Mutating an antibody against an acyl carrier protein

The target is acyl carrier protein from Aerococcaceae.

Target sequence: MNTFETVQKLIVDKFGVTKEDVTPQMTFDDLGADSLDVVEFVMEVEDQFGIEFEDDRIESLNNIQDAVAYIDELKGQ

Starting antibody Fv, with each chain numbered sequentially: VH: QVQLVQSGAEVKKPGASVKVSCKAFGYTSSRRLIHWVRQAPGQGLEWVGWIYLGLGLAKYAQKFQGRVTMTRDTSISTAYMELSRLRSDDTAVYYCARPRGPGPGRRLAVWGQGTMVTVSS VL: DIQMTQSPSSVSASVGDRVTIACRASQDISNRLNWYQQRPGKAPQLLIYAADNLQSGVPSRFSGSGSGTDFTLTINSLQPEDFATYYCQQGFSYMFTFGGGTKLEIK

Folding the sequences together gives this model.
């Protein structure tokens, strides 16, 4: 699975939405996520990909594509 | 190897507050979460909450909402749990614990030795 | 919140016995169920994570099974050091809950 598909699965699991609901432009606000929900999502991503997000980058995540782009950036390091 | 060392036993009166510390020692691949779990004498384990160390964000079990505050000082690798308006039924051993290793951080692989807090008149 | 129900609350068994402990969740938690051992006077120790994965250093006589709502911890060929209380814990959300515990006593 590519990065988006993996993130999509994690969003489905965490938030109980359907796979079809999750688009790159979907915001965490669209999911009804608060700061704690975003942090929990990030922790699952870090575990799944074996990476570590910087705290200021976590605070700047707005939509699913932001997360995917940052994951790909960290994977390339 | 990772080790969590907690502050010493406390004796408090009802209505007081207690602040328990949890310091991380040794090599660690994660700095994200510290969980707090308590155990009253002869009773089971009860989750109190967690703190996400990098951002200082915390989530508490509903039972403790409004009475517990979790903080940290990353410069000394230490997490804190403060419980206010203590009651006799807050008497328990308080543990800090954290995930370790690859895979989901949904398990508590490393535990502190525990801090006994006794609340008595 | 997700409620975790363990049974039995205690069990007596002999060295060499096979012991089974059950844990039931109030909702589907997938495979996100962990098992801990707590010896008297000690902090808990992780035994099994994600239903059936042995934590590093745990003897192979311990095994876990289940998914969804019903989970089992099995100890094959019980040893004297296995005297302890065993707890299940759901990790489906980061708001953890524990089962009530099962105290294992040797006859």
């Amino acid at each position: 699975m590519n990065t988006f598909e993996t993130v999509q699965k994690l969003i489905v699991d965490k938030f109980g939405v359907t796979k079809e609901d999750v688009t790159p432009q979907m915001t965490f606000d669209d999911l009804g996520a608060d700061s704690l929900d975003v942090v929990e999502f990030v922790m699952e991503v870090e575990d799944q990909f074996g990476i570590e997000f910087e705290d200021d980058r976590i605070e700047s995540l707005n939509n699913i594509q932001d997360a995917v782009a940052y994951i790909d950036e960290l994977k390339g390091q | 190897q990772v080790q969590l060392v907690q502050s010493g036993a406390e004796v408090k009166k009802p209505g007081a507050s207690v602040k328990v510390s949890c310091k991380a020692f040794g090599y660690t691949s994660s700095r994200r979460l510290i969980h707090w779990v308590r155990q009253a004498p002869g009773q089971g384990l009860e989750w109190v909450g967690w703190i996400y160390l990098g951002l200082g964000l915390a989530k508490y079990a509903q039972k403790f909402q409004g009475r517990v505050t979790m903080t940290r000082d990353t410069s000394i690798s230490t997490a804190y749990m403060e419980l206010s308006r203590l009651r006799s039924d807050d008497t328990a051993v308080y543990y800090c614990a954290r995930p370790r290793g690859p895979g989901p951080g949904r398990r508590l692989a490393v535990w502190g030795q525990g801090t006994m807090v006794t609340v008595s008149s | 919140d997700i409620q975790m129900t363990q049974s039995p609350s205690s069990v007596s068994a002999s060295v060499g016995d096979r012991v089974t402990i059950a844990c039931r969740a109030s909702q589907d938690i997938s495979n996100r169920l962990n098992w801990y051992q707590q010896r008297p006077g000690k902090a808990p120790q992780l035994l099994i994570y994600a239903a059936d994965n042995l934590q590093s250093g745990v003897p192979s006589r311990f095994s876990g099974s289940g998914s969804g709502t019903d989970f089992t911890l099995t100890i094959n060929s019980l040893q004297p050091e296995d005297f302890a209380t065993y707890y299940c814990q759901q990790g489906f959300s980061y708001m953890f809950t524990f089962g009530g515990g099962t105290k294992l006593e040797i006859k």

Every structure and binding effect described here is a computed prediction, and none has been measured.

Q: What does light-chain Ser93Arg, in CDR-L3, do to the starting design?

A: Predicted affinity rises, and this mutant becomes the current lead. The serine has no lasting contact with the target, whereas the arginine hydrogen-bonds to the backbone of target Asp13. Its reach and positive charge probably suit this acidic protein. The gain comes even though heavy-chain Trp50 loses contact with target Val39, and heavy-chain Tyr52 with target Ile58.

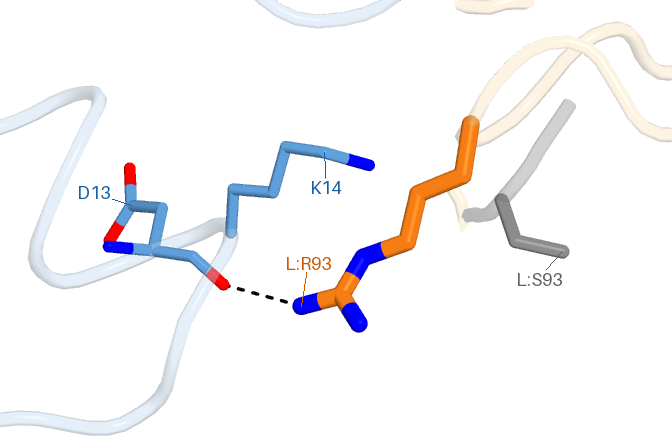
Light-chain Ser93Arg beside target Asp13 and Lys14, with the old side chain in gray, the new one in orange and target residues in blue. Here and below, any dashes link polar atoms that lie close in one sampled model; a bond that most other predictions lack is treated as absent in the text.

Q: How does heavy-chain Leu55Tyr, in CDR-H2, fare?

A: It underperforms the current lead in silico, so leucine stays. The leucine rests against target Glu59, while the tyrosine meets target Val39 instead, and heavy-chain Arg32 no longer lies against target Glu52. Tyrosine may fit this spot poorly, since it only trades one neighbor for another.

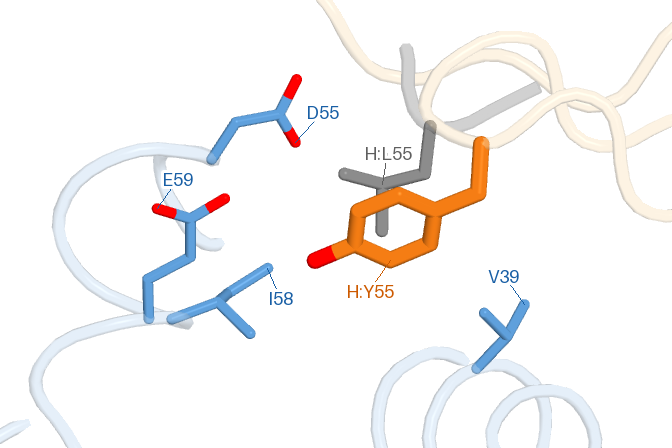
Heavy-chain Leu55Tyr with target Val39, Asp55, Ile58 and Glu59.

Q: What about heavy-chain Ser30Tyr, in CDR-H1?

A: Computed binding is about the same, and the mutation is not kept. Unlike the serine, the tyrosine settles against Glu52 in a target loop, and heavy-chain Tyr52 regains target Ile58. Added contact does not necessarily improve a design.

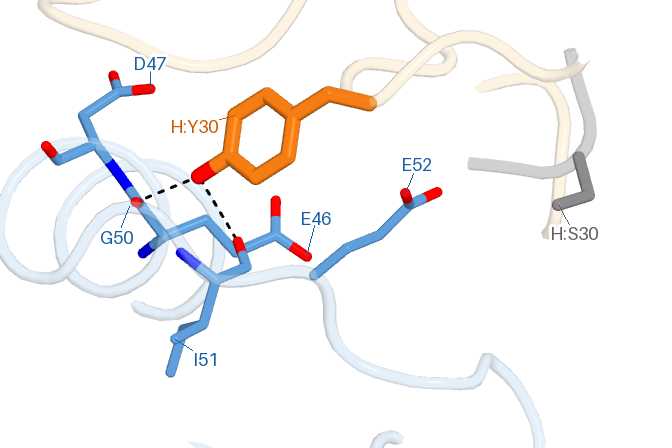
Heavy-chain Ser30Tyr near target Glu46, Asp47 and Glu52, with the old binder laid onto the new pose.

Q: What happens with heavy-chain Leu55Phe?

A: This mutant outperforms the current lead in silico and replaces it. Where leucine touches only target Glu59, phenylalanine lies against target Val39, Asp55, Ile58 and Glu59. Heavy-chain Arg32 gives up its contact with target Glu52, salt bridge included.

The ring appears to cover a partly hydrophobic patch on the target's helices. Tyrosine differs only by a hydroxyl, so that group's polarity or extra length is the likely reason it cannot sit the same way.

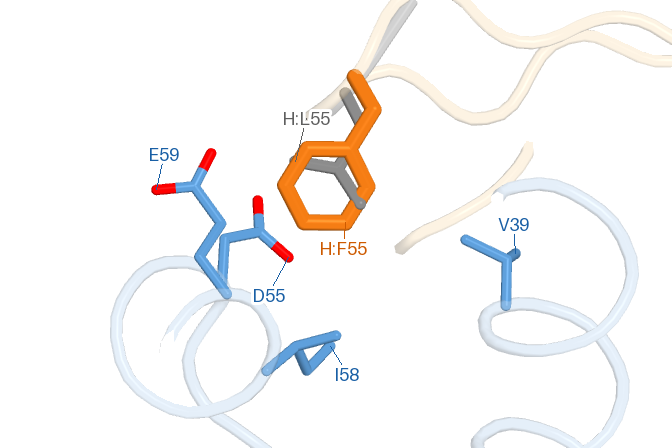
Heavy-chain Leu55Phe with target Val39, Asp55, Ile58 and Glu59.

Q: What is the effect of heavy-chain Gly103Arg, in CDR-H3?

A: The predicted effect is roughly neutral, so glycine stays. The glycine's backbone hydrogen bond to target Asp47 gives way to an arginine that touches target Gly50 and bonds to its backbone. Meanwhile, heavy-chain Arg106 stops leaning on target Asp47, and light-chain Tyr94 loses hydrogen bonds to the backbone of target Met43 and Glu44. The gains and losses plausibly cancel.

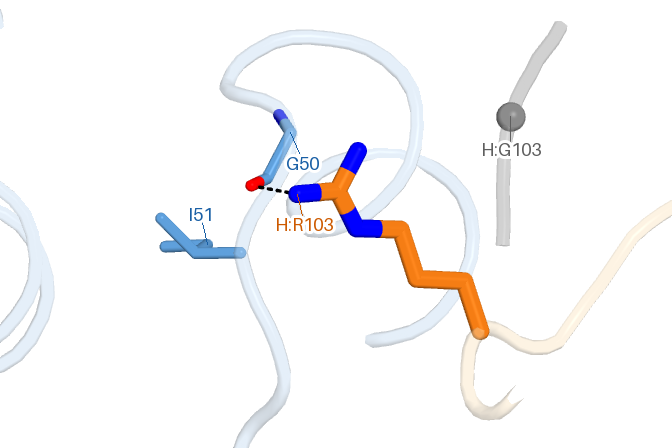
Heavy-chain Gly103Arg near target Gly50 and Ile51, with the old binder overlaid on the new pose.

Q: How does heavy-chain Ser30Thr + Arg106Thr, spanning CDR-H1 and CDR-H3, compare?

A: Predicted affinity holds about level, and neither mutation is kept. Ser30 only grazes target Glu52, and Thr30 finds no stable partner. Arg106 lies against target Met43 and forms salt bridges with target Glu46 and Asp47, while Thr106 just brushes Asp47. Light-chain Tyr94 again loses its bonds to the target backbone.

A new hydrogen bond from the heavy-chain Gly105 backbone to target Asp47 may compensate in part, though the effects of the paired mutations cannot be separated.

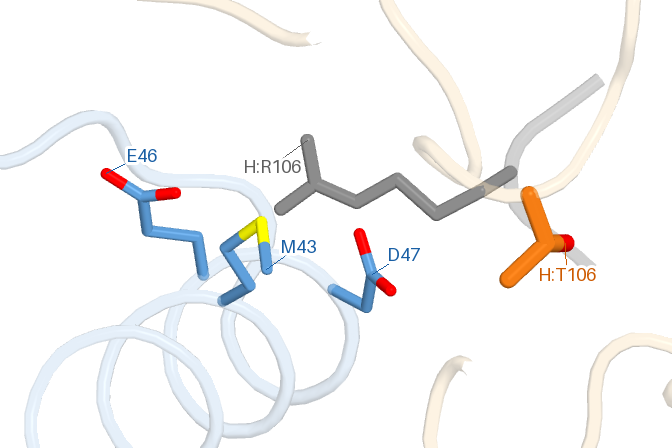
Heavy-chain Arg106Thr with target Met43, Glu46 and Asp47.

Q: What does heavy-chain Arg32Asn, in CDR-H1, do?

A: Computed binding goes down, and the current lead stands. The arginine forms salt bridges with target Glu46 and Asp55 and a hydrogen bond to the backbone of target Phe53. Asparagine holds none of these, probably because it is short and uncharged. Neighboring heavy-chain Arg31 comes to rest against Phe53 without making up the difference.

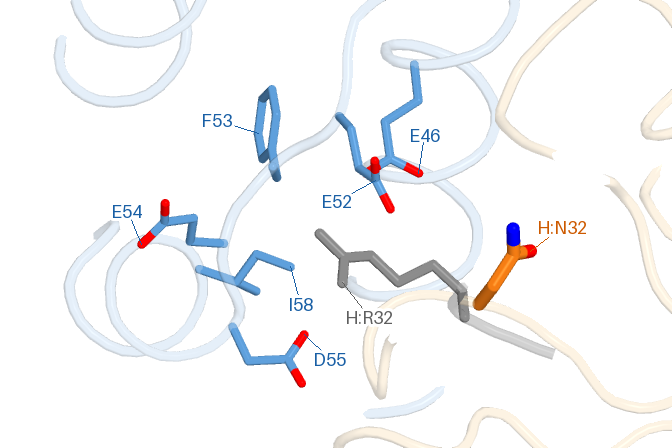
Heavy-chain Arg32Asn with target Glu46, Glu52, Phe53 and Asp55.

Q: And heavy-chain Arg32Tyr?

A: Predicted affinity falls sharply, so arginine stays. The model cannot place this mutant on the target with confidence, which leaves no new contacts to interpret. Together with the asparagine result, this suggests that the acidic patch around target Glu46 and Asp55 calls for a long, positive side chain, and that bulk is no substitute.

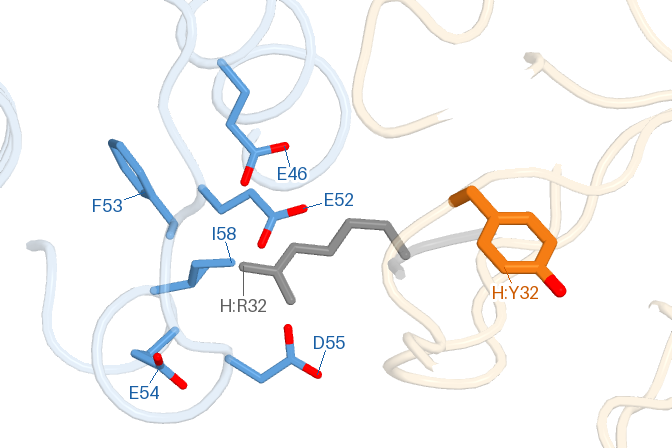
Heavy-chain Arg32Tyr with target Glu46, Glu52, Phe53 and Asp55.

Q: What comes of heavy-chain Tyr52His + light-chain Tyr94Phe, in CDR-H2 and CDR-L3?

A: The mutant is less likely to bind, by the model, and is set aside. His52 keeps the tyrosine's contact with target Val39 but loses target Met43 and the hydrogen bond to target Asp55. Phe94 touches target Met43 and Glu44 rather than Glu40 and Met43, and it lacks the tyrosine's hydrogen bonds to target Met43, Glu44 and Asp47.

Elsewhere, heavy-chain Arg32 recovers its salt bridge with target Glu52, while heavy-chain Arg106 loses some contact with target Asp47. The missing hydrogen bonds are a plausible cause, but either mutation, or both, could be responsible.

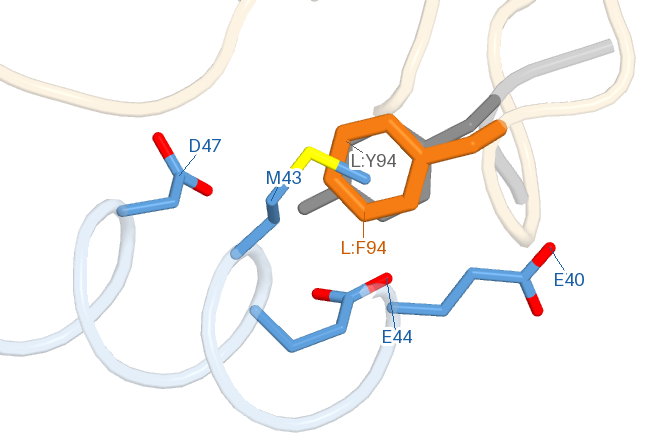
Light-chain Tyr94Phe with target Glu40, Met43, Glu44 and Asp47.

Q: What comes of heavy-chain Arg100His + Gly105Thr, both in CDR-H3?

A: Computed binding goes up, and both mutations join the current lead. Position 100 has no persistent target contact before or after. Gly105 has none either, but Thr105 hydrogen-bonds to target Asp47 through its backbone and its side chain. Heavy-chain Arg106 loses some contact with that aspartate, and light-chain Tyr94 loses its bond to the backbone of target Glu44.

A hydroxyl is a good partner for a carboxylate, which makes the threonine a tempting explanation, but neither mutation is tested alone.

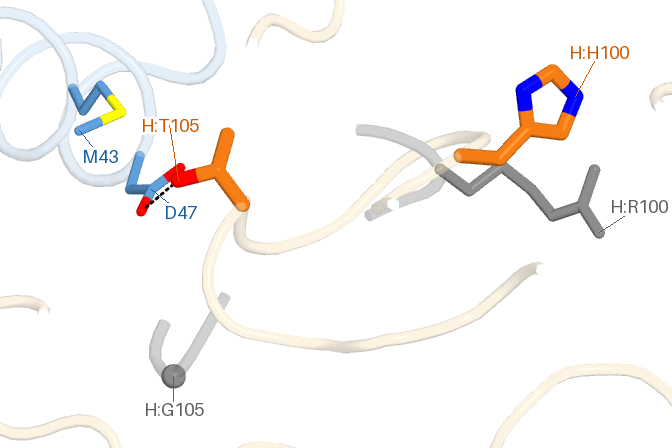
Heavy-chain Arg100His + Gly105Thr with target Met43 and Asp47, the old binder superimposed on the new pose.

Q: How does light-chain Tyr94Val fare?

A: The predicted effect is strongly negative, and tyrosine stays. The tyrosine sits against target Met43 and hydrogen-bonds to target Asp47, whereas the valine touches target Leu36 in a shifted pose. Heavy-chain Arg32 loses its salt bridge with target Glu46, and heavy-chain Trp50 exchanges target Glu40 and Met43 for Val39. Heavy-chain Arg106 ends up against target Leu36 and near the like charge of target Lys14. The tyrosine seems to help hold the whole antibody in position.

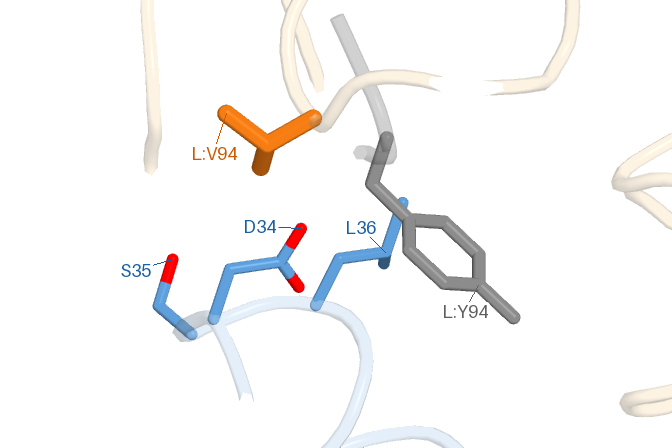
Light-chain Tyr94Val near target Asp34, Ser35 and Leu36, with the old binder laid onto the new pose.

Q: What happens with heavy-chain Leu33Asp, in CDR-H1?

A: Predicted affinity falls, so the mutation is dropped. Both side chains touch target Met43, but a carboxylate is probably a poor neighbor for a greasy methionine on an already negative surface. CDR-H3 contacts change too: heavy-chain Thr105 loses its backbone bond to target Asp47, and heavy-chain Arg106 moves a salt bridge from target Glu44 to Glu46 while picking up Met43.

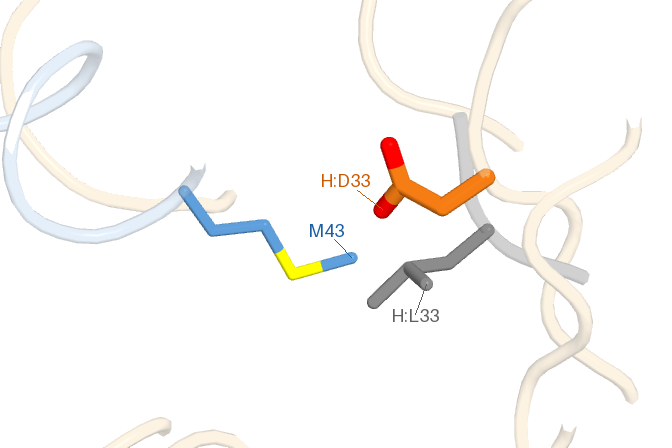
Heavy-chain Leu33Asp beside target Met43.

Q: What does heavy-chain Ser30Lys do?

A: Computed binding is essentially unchanged, and serine stays. The serine skims target Glu52, while the lysine lies along target Glu52 and Glu54 and forms a salt bridge with the latter. Light-chain Tyr94 also gains contact with target Glu44. The contacts do not explain the lack of benefit, though the result matches the other mutants at this position.

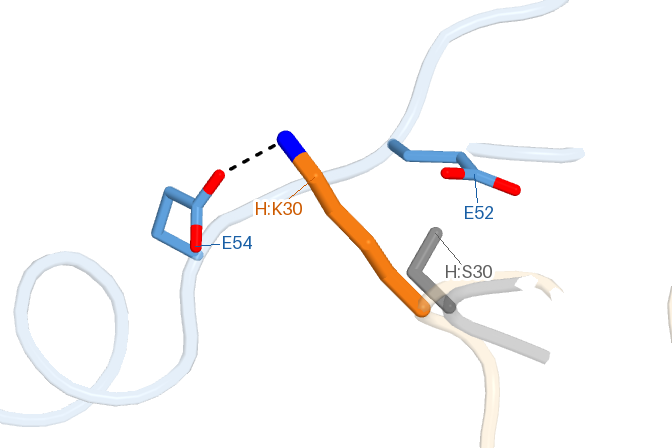
Heavy-chain Ser30Lys with target Glu52 and Glu54.

Q: How does heavy-chain Thr105Tyr + light-chain Tyr94His compare?

A: It underperforms in silico by a wide margin, leaving the current lead in place. Tyr105 loses the threonine's hydrogen bonds to target Asp47 and finds no steady replacement. His94 touches target Leu36 instead of Met43 and Asp47, and heavy-chain Arg106 loses its salt bridge with target Glu44. Both positions let go of Asp47, so neither can take sole blame, although His94 echoes the valine mutant.

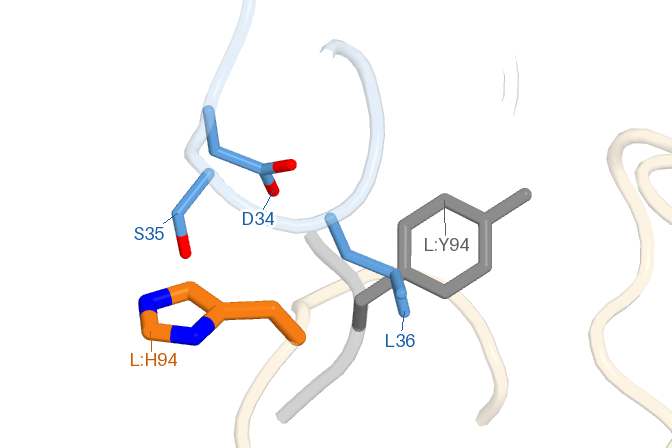
Light-chain Tyr94His near target Asp34, Ser35 and Leu36, with the old binder overlaid on the new pose.

Q: What about heavy-chain His100Lys?

A: By the model, it is about as likely to bind as the current lead, which keeps its histidine. Neither side chain engages the target consistently, so the position may simply be tolerant. Heavy-chain Leu57 gains contact with target Val39, and light-chain Tyr94 with target Glu40, to no clear effect.

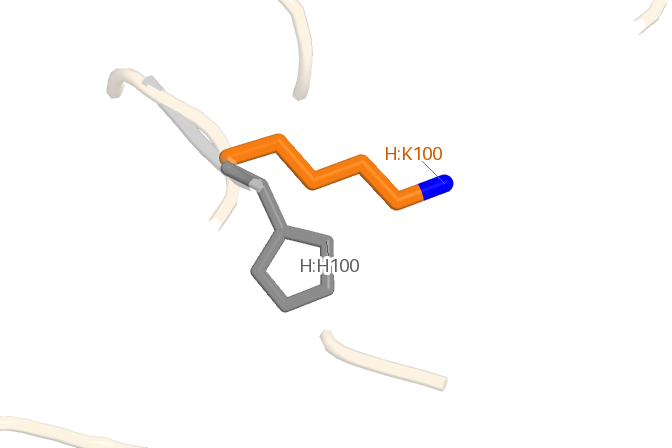
Heavy-chain His100Lys, with no target residue close enough to be drawn.

Q: What is the effect of heavy-chain Lys59Tyr, in CDR-H2?

A: Computed binding goes down steeply, and lysine stays. Its salt bridge with target Glu40 is replaced by a tyrosine contact with target Leu36, and the antibody shifts. Heavy-chain Trp50 and Tyr52 both lose target Met43, and Trp50 also loses Glu40. Heavy-chain Trp50 and Leu57 now reach target Val39, and heavy-chain Ser30 reaches target Glu54. The lost charge pair probably anchors the neighboring rings over the methionine.

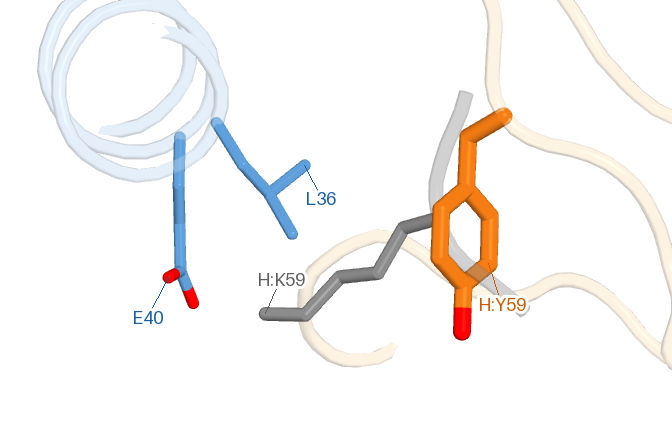
Heavy-chain Lys59Tyr with target Leu36 and Glu40.

The best design overall carries light-chain Ser93Arg and heavy-chain Leu55Phe + Arg100His + Gly105Thr. It far outperforms the starting antibody in silico, and its interface is predicted with moderate confidence.

Final sequence: VH: QVQLVQSGAEVKKPGASVKVSCKAFGYTSSRRLIHWVRQAPGQGLEWVGWIYLGFGLAKYAQKFQGRVTMTRDTSISTAYMELSRLRSDDTAVYYCARPHGPGPTRRLAVWGQGTMVTVSS VL: DIQMTQSPSSVSASVGDRVTIACRASQDISNRLNWYQQRPGKAPQLLIYAADNLQSGVPSRFSGSGSGTDFTLTINSLQPEDFATYYCQQGFRYMFTFGGGTKLEIK

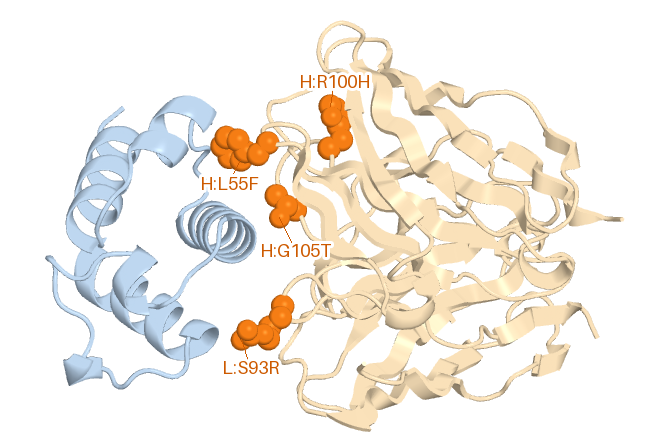
The whole final complex, with the target in pale blue, the binder in pale orange and the side chains that differ from the start as orange spheres.

For this target, the predictions favor a hydrophobic and aromatic center surrounded by partners for acidic residues. Heavy-chain Leu33, Trp50 and Tyr52 and light-chain Tyr94 gather around target Met43, with heavy-chain Leu57 covering target Ser35 and Leu36. At heavy-chain position 55, phenylalanine suits the patch around target Val39 and Ile58 better than leucine or tyrosine.

Around that center, they favor long, positive side chains, above all heavy-chain Arg32 facing target Glu46 and heavy-chain Lys59 facing target Glu40. Light-chain Arg32 and heavy-chain Arg106 both pair with target Glu44, though Arg106 looks replaceable in an earlier lead. Arginine is also preferred at light-chain position 93, even though its bond to target Asp13 is not among the final contacts. Hydroxyl-bearing residues complete the interface, with light-chain Tyr94 and heavy-chain Thr105 bonding to target Asp47, and heavy-chain Tyr52 to target Asp55.

The predictions argue against removing the charge at heavy-chain position 32 or 59, replacing light-chain Tyr94, or placing an acid beside target Met43. They also show little to gain from adding contacts between heavy-chain position 30 and the target loop around Glu52.